# Nanobody recognition of the tryptophan synthase alpha chain

The target is the tryptophan synthase alpha chain of *Methanosarcina barkeri*.

Target sequence: MERQKISEKFSELREKKEGALICYVMAGDPSAEKTGEIVKALVNGGADIIELGFPFSDPVADGPTIQVAGQRSLAAGMDTQRYFELIKNLDVGIPLVCMTYYNPVFRYGVEKFVEKAADAGISGLIVPDIPVEEAADLKNSCEKHGLDLIFLIAPTTTEGRVQKILERGSGFLYLVSRLGVTGAREDVSSSTRELLSRVETGLPKAVGFGISTGEQAAEVRDAGADAVIVGSAFVKIIDEGKDVNERLEALAKELKSGIKRAS

Starting nanobody, numbered sequentially rather than by an antibody scheme: QVQLQESGGGLVQAGGSLRLSCAASGSSIRGYDVDWDRQAPGKQRELVATISSDGNTYYADSVKGRFTISRDNAKNTVYLQMNSLKPEDTAVYYCNAFNPRMSGLGDRYWGQGTQVTVSS

Backbone model:
């Protein structure tokens, strides 16, 4: 199975004048076999990129939903070798992205981890806890093996750090908007537009902030985003364990309908 | 896991002051950003103030100059000092905590809320 590169997916969508739906789930939650079904349901719903979380035994930065998902995955026997085997065996053609803490990468060996990720068919890495200032070895390994290294920008990210991220990032930029549970146009528009305006780049801009509805996705698209990132909404469906594949496909379809609008 | 409990709400006359507390338990909030949100009856929840793990702050325009967010990591608590209160500030106030490096996925710890009522 040959998988699209991230740049190829965004080029395809740009020709259609569509925004991308990026879906996050925890690999191996509730099991490796179920992850295959889950990813297929998301793709059937319209996912353009799948982010697969790498479960870690000390997930100090995870929120409540994702921390429990990681615990379920580890309890079901997920480890580094099984993670790469799971990814390699997924029968999907869209880009796959590994989202992981740095410690597992470092302990495995940076070059070795990146090589195994590339061999498994991963198109990019998100390692949110490595500062861009310390990412040179990881970036070099990713470039050597044809993987994108994706960095996060938040409203609290300093201007100096933004410039370093723009210099070293690839694939897409992961923009974290500040948004509570409000769907009010002013909150989504003002926060998202402000963040997007700080960043001038040729890379696609993907926005995440706890999006759970097609209306929110449409508002993010209208604000100028190239993609929306959705995580906890899918992980909650998986945690509930009821009609999972049907509900995942339906939610992905709703979200894709919101984000695919012409800019 | 982090559990959050708000306190310090109540009834106050316009022009008065209140200090809200968001006490964390189960884990340290060091390393987390913390927001205060509010929701008035029949309205959408809105961001009021945020404080980053490094102590940087952000305020909604409606509260700038009147509200101050602060943190005391040793007490595992974040505060919202609300001065010059107006009837329009009447709402349930919620704190929520998130790691900024993971916040794009929308996975936040939420408190249960504390009622603030400002009488004219």
């Amino acid at each position: 199975m040959e998988r699209q590169k991230i740049s190829e997916k965004f080029s395809e969508l740009r020709e259609k004048k569509e925004g991308a739906l990026i879906c996050y789930v925890m690999a191996g939650d509730p099991s490796a076999e179920k992850t295959g079904e889950i990813v297929k349901a998301l793709v059937n719903g319209g996912a353009d990129i799948i982010e697969l979380g790498f479960p870690f035994s000390d997930p100090v930065a995870d929120g409540p939903t994702i921390q429990v998902a990681g615990q379920r995955s580890l309890a079901a026997g997920m480890d580094t070798q099984r993670y790469f085997e799971l990814i390699k065996n997924l029968d999907v053609g869209i880009p796959l992205v590994c989202m992981t803490y740095y410690n597992p990468v470092f302990r495995y060996g940076v070059e070795k981890f990146v090589e195994k990720a590339a061999d498994a068919g991963i198109s990019g890495l998100i390692v949110p806890d490595i500062p861009v200032e310390e990412a040179a070895d990881l970036k070099n390994s990713c470039e050597k093996h044809g993987l994108d290294l994706i960095f996060l920008i938040a409203p609290t990210t300093t201007e100096g750090r933004v410039q370093k991220i723009l210099e070293r990032g690839s694939g897409f930029l992961y923009l974290v908007s500040r948004l509570g549970v409000t769907g009010a146009r002013e909150d989504v528009s003002s926060s998202t537009r402000e963040l997007l305006s700080r960043v001038e780049t040729g890379l696609p801009k993907a926005v995440g902030f706890g999006i759970s509805t097609g209306e929110q996705a449409a508002e993010v698209r209208d604000a100028g985003a190239d993609a929306v990132i959705v995580g906890s909404a899918f992980v909650k469906i998986i945690d509930e364990g009821k009609d999972v594949n049907e509900r995942l496909e339906a939610l992905a379809k709703e979200l894709k309908s919101g984000i695919k609008r012409a800019s | 896991q982090v559990q959050l409990q708000e306190s310090g709400g109540g009834l106050v006359q316009a022009g008065g002051s209140l200090r809200l507390s968001c006490a964390a338990s189960g884990s340290s909030i060091r390393g987390y950003d913390v927001d205060w949100d509010r929701q008035a009856p029949g309205k959408q929840r809105e961001l009021v103030a945020t404080i980053s793990s490094d102590g940087n702050t952000y305020y909604a325009d409606s509260v700038k100059g009147r509200f101050t967010i602060s943190r005391d990591n040793a007490k595992n608590t974040v505060y919202l000092q609300m001065n010059s209160l107006k009837p329009e500030d009447t709402a349930v106030y919620y704190c929520n905590a998130f790691n900024p490096r993971m916040s794009g996925l929308g996975d936040r710890y939420w408190g249960q809320g504390t009622q603030v009522t400002v009488s004219s």

All structures and binding outcomes here are computed predictions, not experimental measurements.

## 1. G106A/R108N/Y109F

In the binder's CDR3, the backbone of G106 hydrogen-bonded to target S232, and R108 lay near the like-charged target R178. Y109 rested on target G63 and P64 and hydrogen-bonded to Q67 and the D62 backbone.

The result was a large predicted loss, and the starting design remained the running best. No reliable pose emerged. Restricting the glycine or removing the tyrosine hydroxyl may have hurt, but the effects could not be separated.

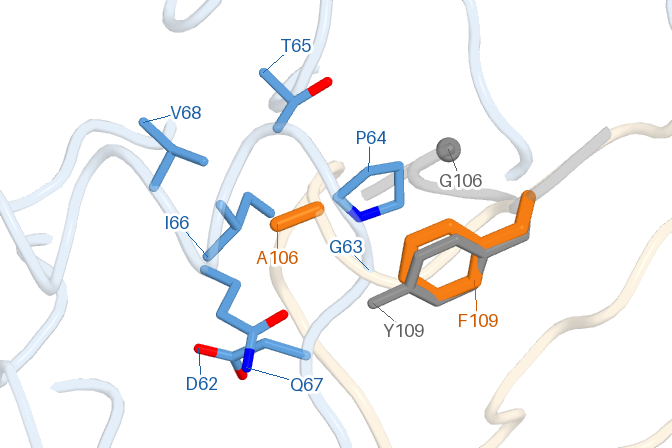
Y109F and G106A overlaid on the earlier pose near target D62 to V68, with old side chains in gray, new ones in orange and target residues in blue. In every panel, a dashed line is a polar contact in that particular model; the description keeps to bonds found in a majority of the models.

## 2. D35T/T50Y/S52H

Binder D35, in CDR1, formed a salt bridge with target R178. In CDR2, T50 touched and hydrogen-bonded to the same arginine, while S52 grazed target T156.

This design underperformed badly in silico and was dropped. It could not be placed confidently on the target. Losing polar partners of R178 while adding bulky rings was a plausible cause.

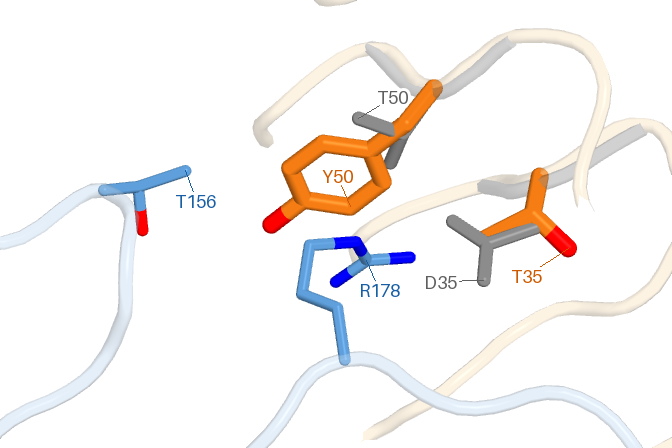
T50Y and D35T overlaid on the earlier pose, with target T156 and R178.

## 3. Y32V/R101L/L105F

Binder Y32, in CDR1, hydrogen-bonded to the backbone of target V60. In CDR3, R101 touched target P128, and L105 sat among target Y24, I66, M99 and G231, its backbone bonded to S232.

Predicted binding was essentially unchanged, so the starting design stayed. V32 met target A61, L101 added target M99, and F105 extended to I229 and V230. The hydrogen bonds of Y32 and G106 disappeared, although new ones formed elsewhere. Added nonpolar contact may simply have balanced the losses.

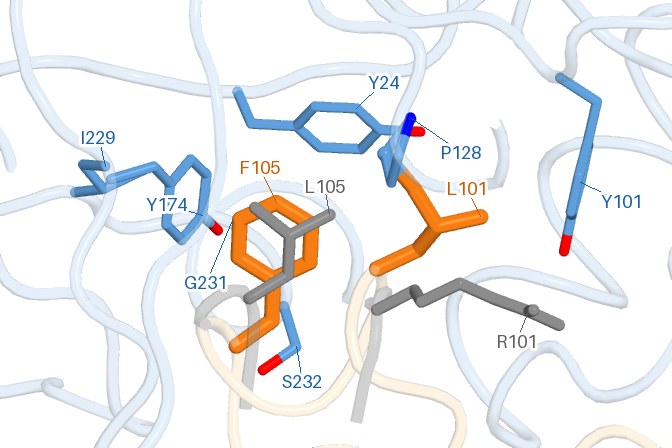
L105F and R101L among target residues including Y24, P128, I229, G231 and S232.

## 4. D35L

This mutation replaced the binder aspartate paired with target R178 by a hydrocarbon side chain of similar size.

Alone, it produced a large predicted loss and was discarded. The model found no dependable pose. Leucine cannot offset an arginine's charge, so the lost salt bridge was a likely cause, and perhaps contributed in design 2 as well.

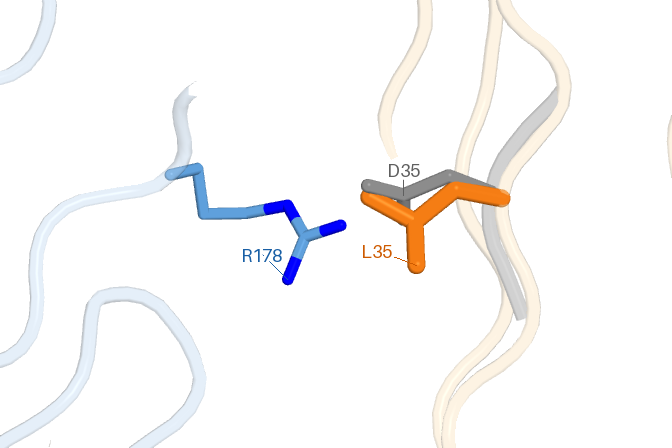
D35L overlaid on the earlier pose beside target R178.

## 5. D107S

Binder D107, in CDR3, lay against target G63, T65 and I66, hydrogen-bonding to the T65 side chain and the backbones of T65 and I66.

The serine variant fell far behind the running best in silico and gave no trustworthy pose. These target residues lie at the start of a helix, where exposed backbone NH groups favor a negatively charged acceptor. A short, neutral serine probably could not cap the helix as well.

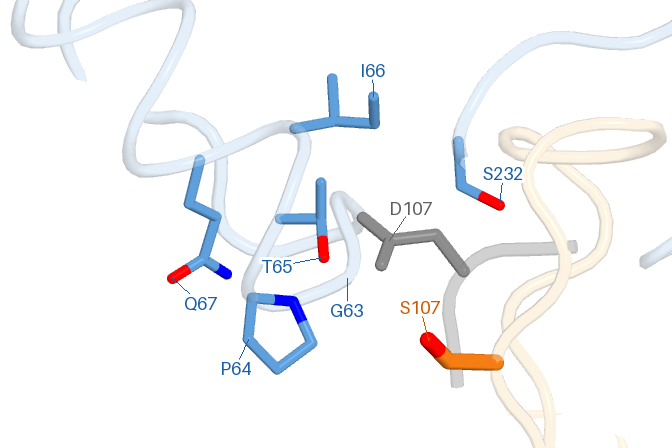
D107S with target G63 to Q67 and S232.

## 6. N99S

Binder N99, in CDR3, leaned against A61 in a target loop.

Serine brought a predicted gain, and this design became the running best. S99 hydrogen-bonded to the A61 backbone. Binder Y58, P100 and M102 picked up contacts with target R178, A154 and G63, respectively, while F98 left R178 and the close approach of R108 to that arginine eased. The smaller side chain seemed to let CDR3 settle more favorably.

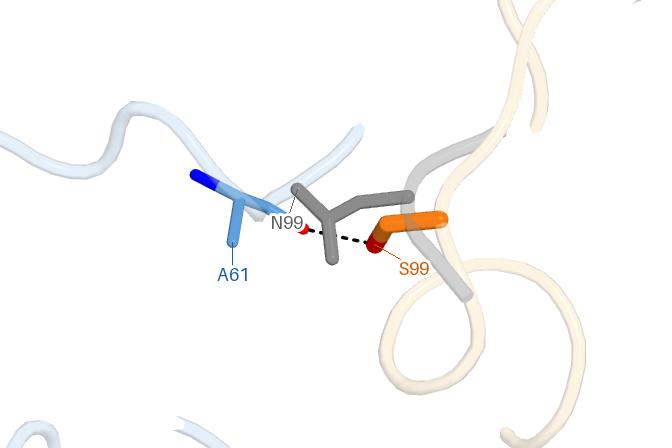
N99S beside target A61.

## 7. L105V

In the new running best, binder L105 nestled against target Y24, M99 and G231, with its backbone hydrogen-bonded to S232.

A large predicted loss followed, and leucine was kept. No convincing pose was obtained. Valine is shorter and branches next to the backbone, so it probably could not fill a pocket that leucine reached, as phenylalanine had in design 3.

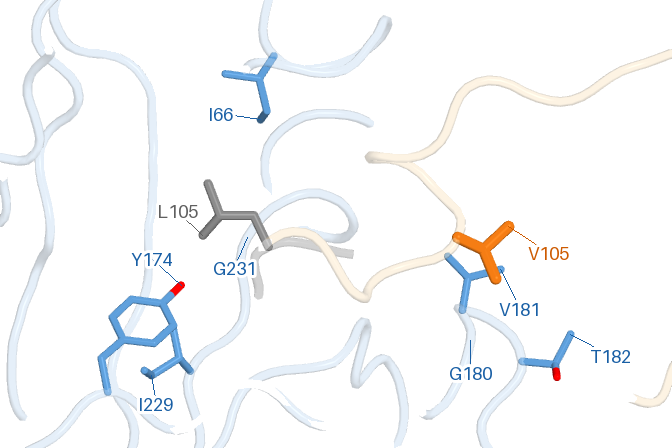
L105V overlaid on the earlier pose, with target residues including I66, Y174, I229 and G231.

## 8. G104N

Binder G104, in CDR3, only brushed target Y174, V176, G208, F209, G210 and I229.

The design underperformed by a wide margin in silico and was set aside. N104 pressed against Y174 and V176, and binder Y58 and P100 lost their contacts. Contacts gained elsewhere, including a restored salt bridge from D35 to target R178, did not compensate. A polar amide likely suited this confined, largely nonpolar site poorly.

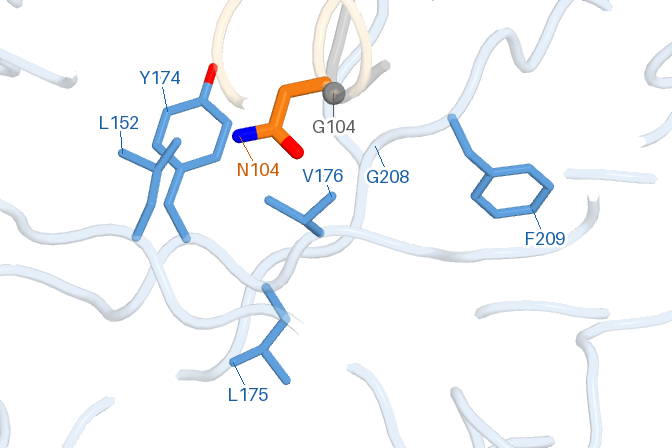
N104 in place of glycine (G104N), near target L152, Y174, V176, G208 and F209.

## 9. G104F

The same binder glycine, lying lightly against the target's strands, was changed to a large aromatic residue.

This was a predicted loss, though milder than with asparagine, and glycine stayed. F104 reached target M99, L152, Y174 and V176, but binder Y58 and P100 again lost contact. The ring probably matched the nonpolar surroundings better than the amide, yet either side chain appeared to disturb a fit that glycine allowed.

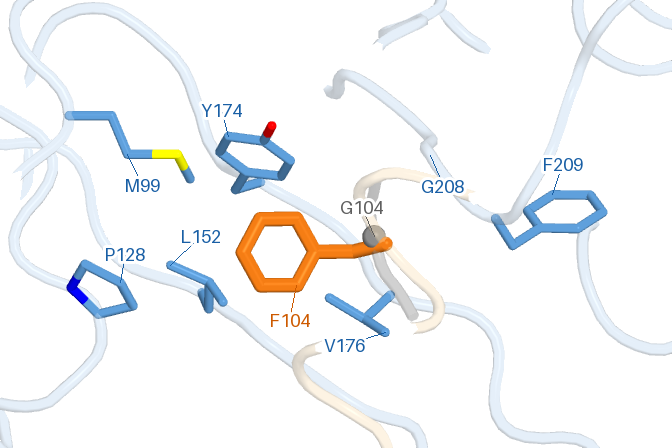
G104F among target residues including M99, L152, Y174 and V176.

## 10. Y58T

Binder Y58, in CDR2, lay against target R178.

The mutation made no appreciable difference in silico and was not adopted. T58 had no persistent contact with the target. The tyrosine's contact therefore seemed dispensable, and its loss alone was unlikely to explain the results at position 104.

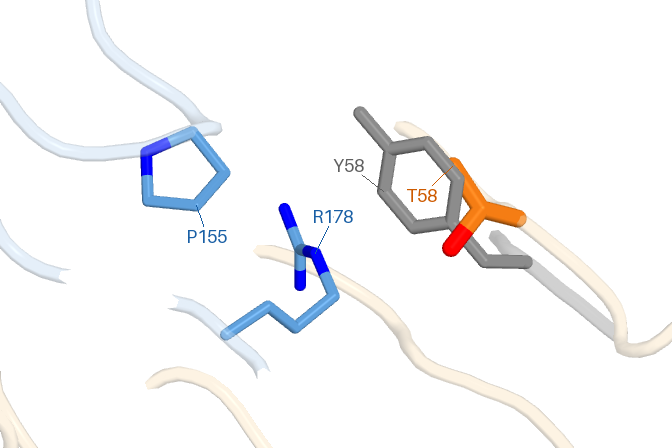
Y58T with target P155 and R178.

## 11. Y109W

Binder Y109 covered target G63 and P64, with hydrogen bonds to Q67 and the D62 backbone.

Tryptophan outperformed tyrosine in silico and was carried into the new running best. W109 spread across G63, P64 and Q67, and binder D107 gained contact with P64. The tyrosine's hydrogen bonds were absent, suggesting that a broad ring over the start of this helix was worth more than the hydroxyl.

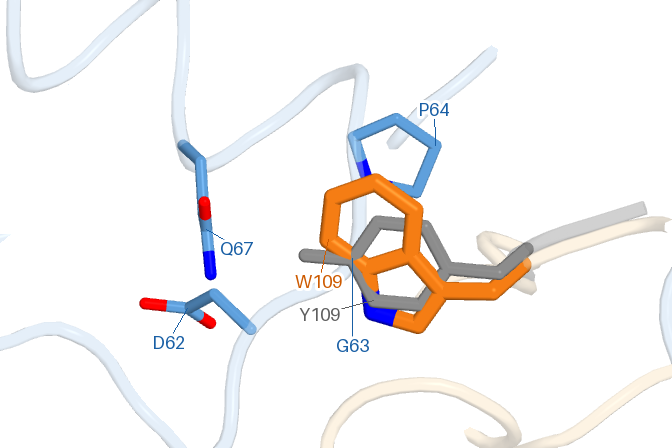
Y109W beside target D62, G63, P64 and Q67.

## 12. R108E

Binder R108 made only glancing contact with target P64, R178, L179 and G180. The mutation reversed its charge.

The prediction was about level with the running best, which was retained. E108 formed a salt bridge with R178, as did binder D35, while L105 lost contact with target G231 and Y58 with R178. The cost of stripping water from the charges, or the lost contacts, may have offset the pairing.

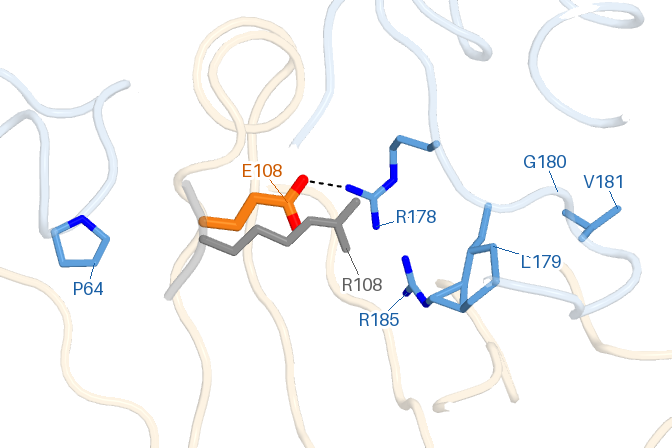
R108E near target residues including P64, R178, L179 and G180.

## 13. L105P

Binder L105 still held its side chain against target Y24, M99 and G231 and its backbone against S232.

Proline caused a large predicted loss and was rejected. The pose shifted, leaving P105 without steady target contact. Proline lacks both a backbone NH and leucine's reach, and it restricts loop geometry, so it probably undid both kinds of attachment.

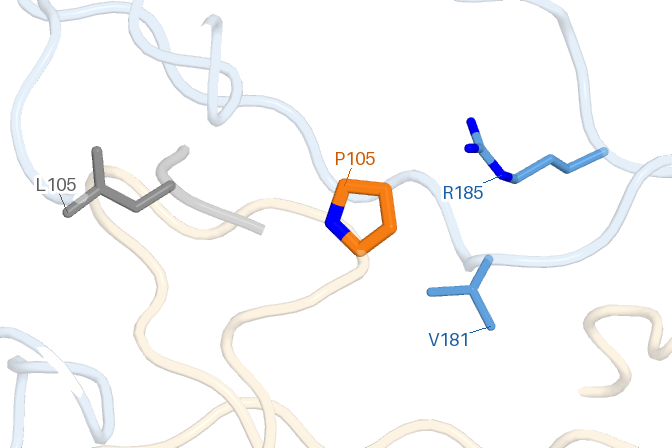
L105P with the earlier binder overlaid on the new pose, near target V181 and R185.

## 14. W109S

The ring of binder W109 lay over target G63, P64 and Q67.

With serine there, the design underperformed severely in silico, so tryptophan stayed. S109 merely skimmed P64, and new contacts from binder Q1 to target Q67 did not make up for it. This supported the inference that position 109 needed a broad surface.

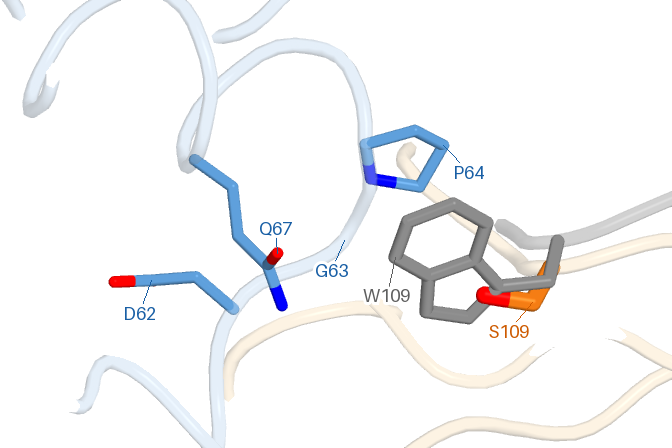
W109S beside target D62, G63, P64 and Q67.

## 15. G31D/F98Y/R101Y

Binder G31, in CDR1, and F98, in CDR3, had no stable target contacts. Binder R101 formed a salt bridge with target D62 and touched the target's M99, Y101 and P128.

Together the mutations gave a predicted gain, and all were carried into the new running best. D31 grazed target V60 and A61, and Y98 made no steady contact. Binder Y101 lay among target M99, I126, P128, L152 and Y174 and hydrogen-bonded to E51, while G104 gained a backbone bond to target G210. A ring with a polar tip suited this pocket, making R101Y the likeliest contributor, although it was not tested alone.

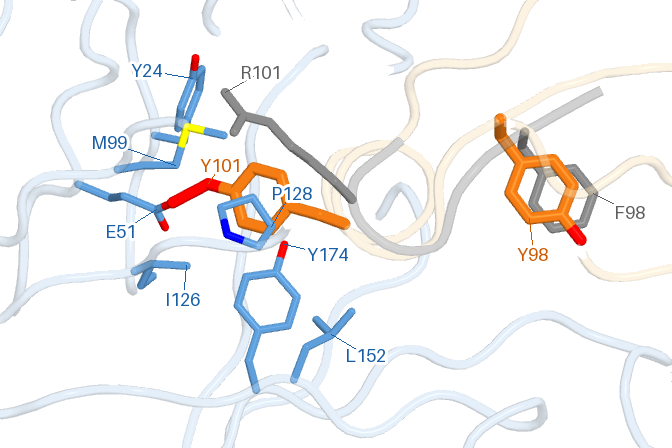
R101Y and F98Y with target Y24, E51, M99, I126, P128, L152 and Y174.

## 16. Y32I/N96W/W109S

Binder Y32 touched target A61, and N96, at the base of CDR3, had no lasting target contact. W109 covered target G63, P64 and Q67, and both it and Y32 now hydrogen-bonded to the D62 backbone.

The combination was a large predicted loss and was not kept. I32 only brushed target V60, W96 found no partner, and S109 retained just P64. W109S had been damaging alone in design 14 and might have accounted for much of this result.

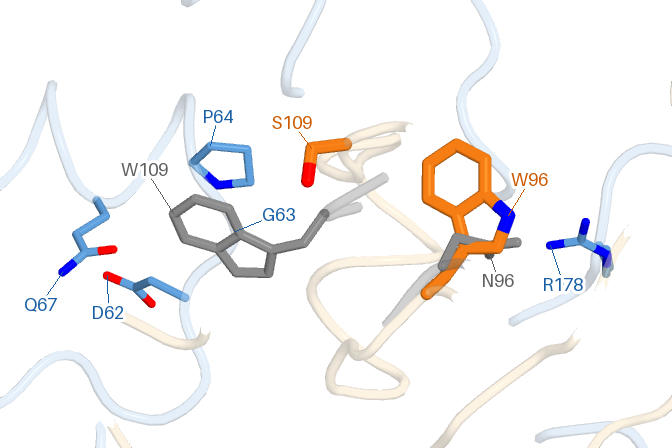
W109S and N96W with target D62, G63, P64, Q67 and R178.

## 17. R108E

The charge reversal was tried on the updated running best, where binder R108 made slight contact with target P64 and R178.

Again there was neither a predicted gain nor a loss, and arginine remained. E108 paired with R178, and binder Y98 also came against that arginine. As before, a new salt bridge here appeared to bring little net benefit.

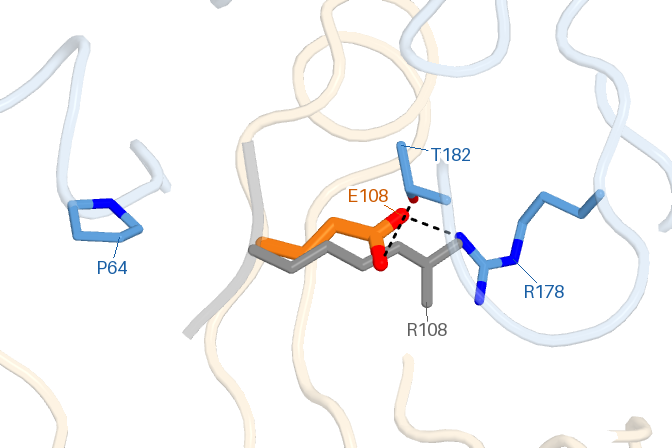
R108E with target P64, R178 and T182.

## The resulting nanobody

Design 15 was the best overall, carrying G31D/F98Y/N99S/R101Y/Y109W. It far outperformed the starting design in silico, and its interface was predicted with confidence.

Final sequence: QVQLQESGGGLVQAGGSLRLSCAASGSSIRDYDVDWDRQAPGKQRELVATISSDGNTYYADSVKGRFTISRDNAKNTVYLQMNSLKPEDTAVYYCNAYSPYMSGLGDRWWGQGTQVTVSS

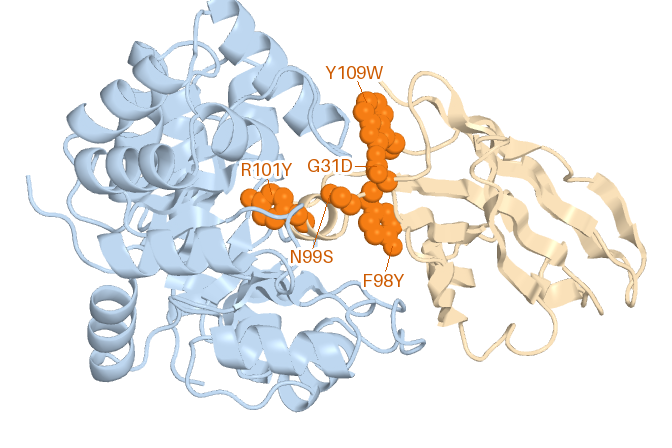
The whole final complex, with the target in pale blue, the binder in pale orange and side chains that differ from the start as orange spheres.

## What the predictions favor

CDR3 carried most of the modelled interface. At the start of the target helix around P64, the predictions favored an aspartate cap at binder position 107 and a broad aromatic ring at 109, with tryptophan ahead of tyrosine. Position 99 favored a small serine bonded to the backbone of target A61.

Toward the target's strands, the favored binder had glycine at 104, its backbone bonded to target F209 and G210. Position 105 called for a sizeable hydrophobic side chain and a backbone free to bond to target S232. Leucine served, and phenylalanine was tolerated in combination. Tyrosine at 101, reaching through a nonpolar pocket to target E51, was supported only as part of a triple mutation.

The predictions argued against asparagine or phenylalanine at 104, valine or proline at 105, and serine at 107 or 109. They also disfavored replacing D35 with leucine, although its salt bridge to target R178 did not persist in the final model. Changes at binder positions 58 and 108 mattered little, and adding charge pairs with R178 brought no predicted gain.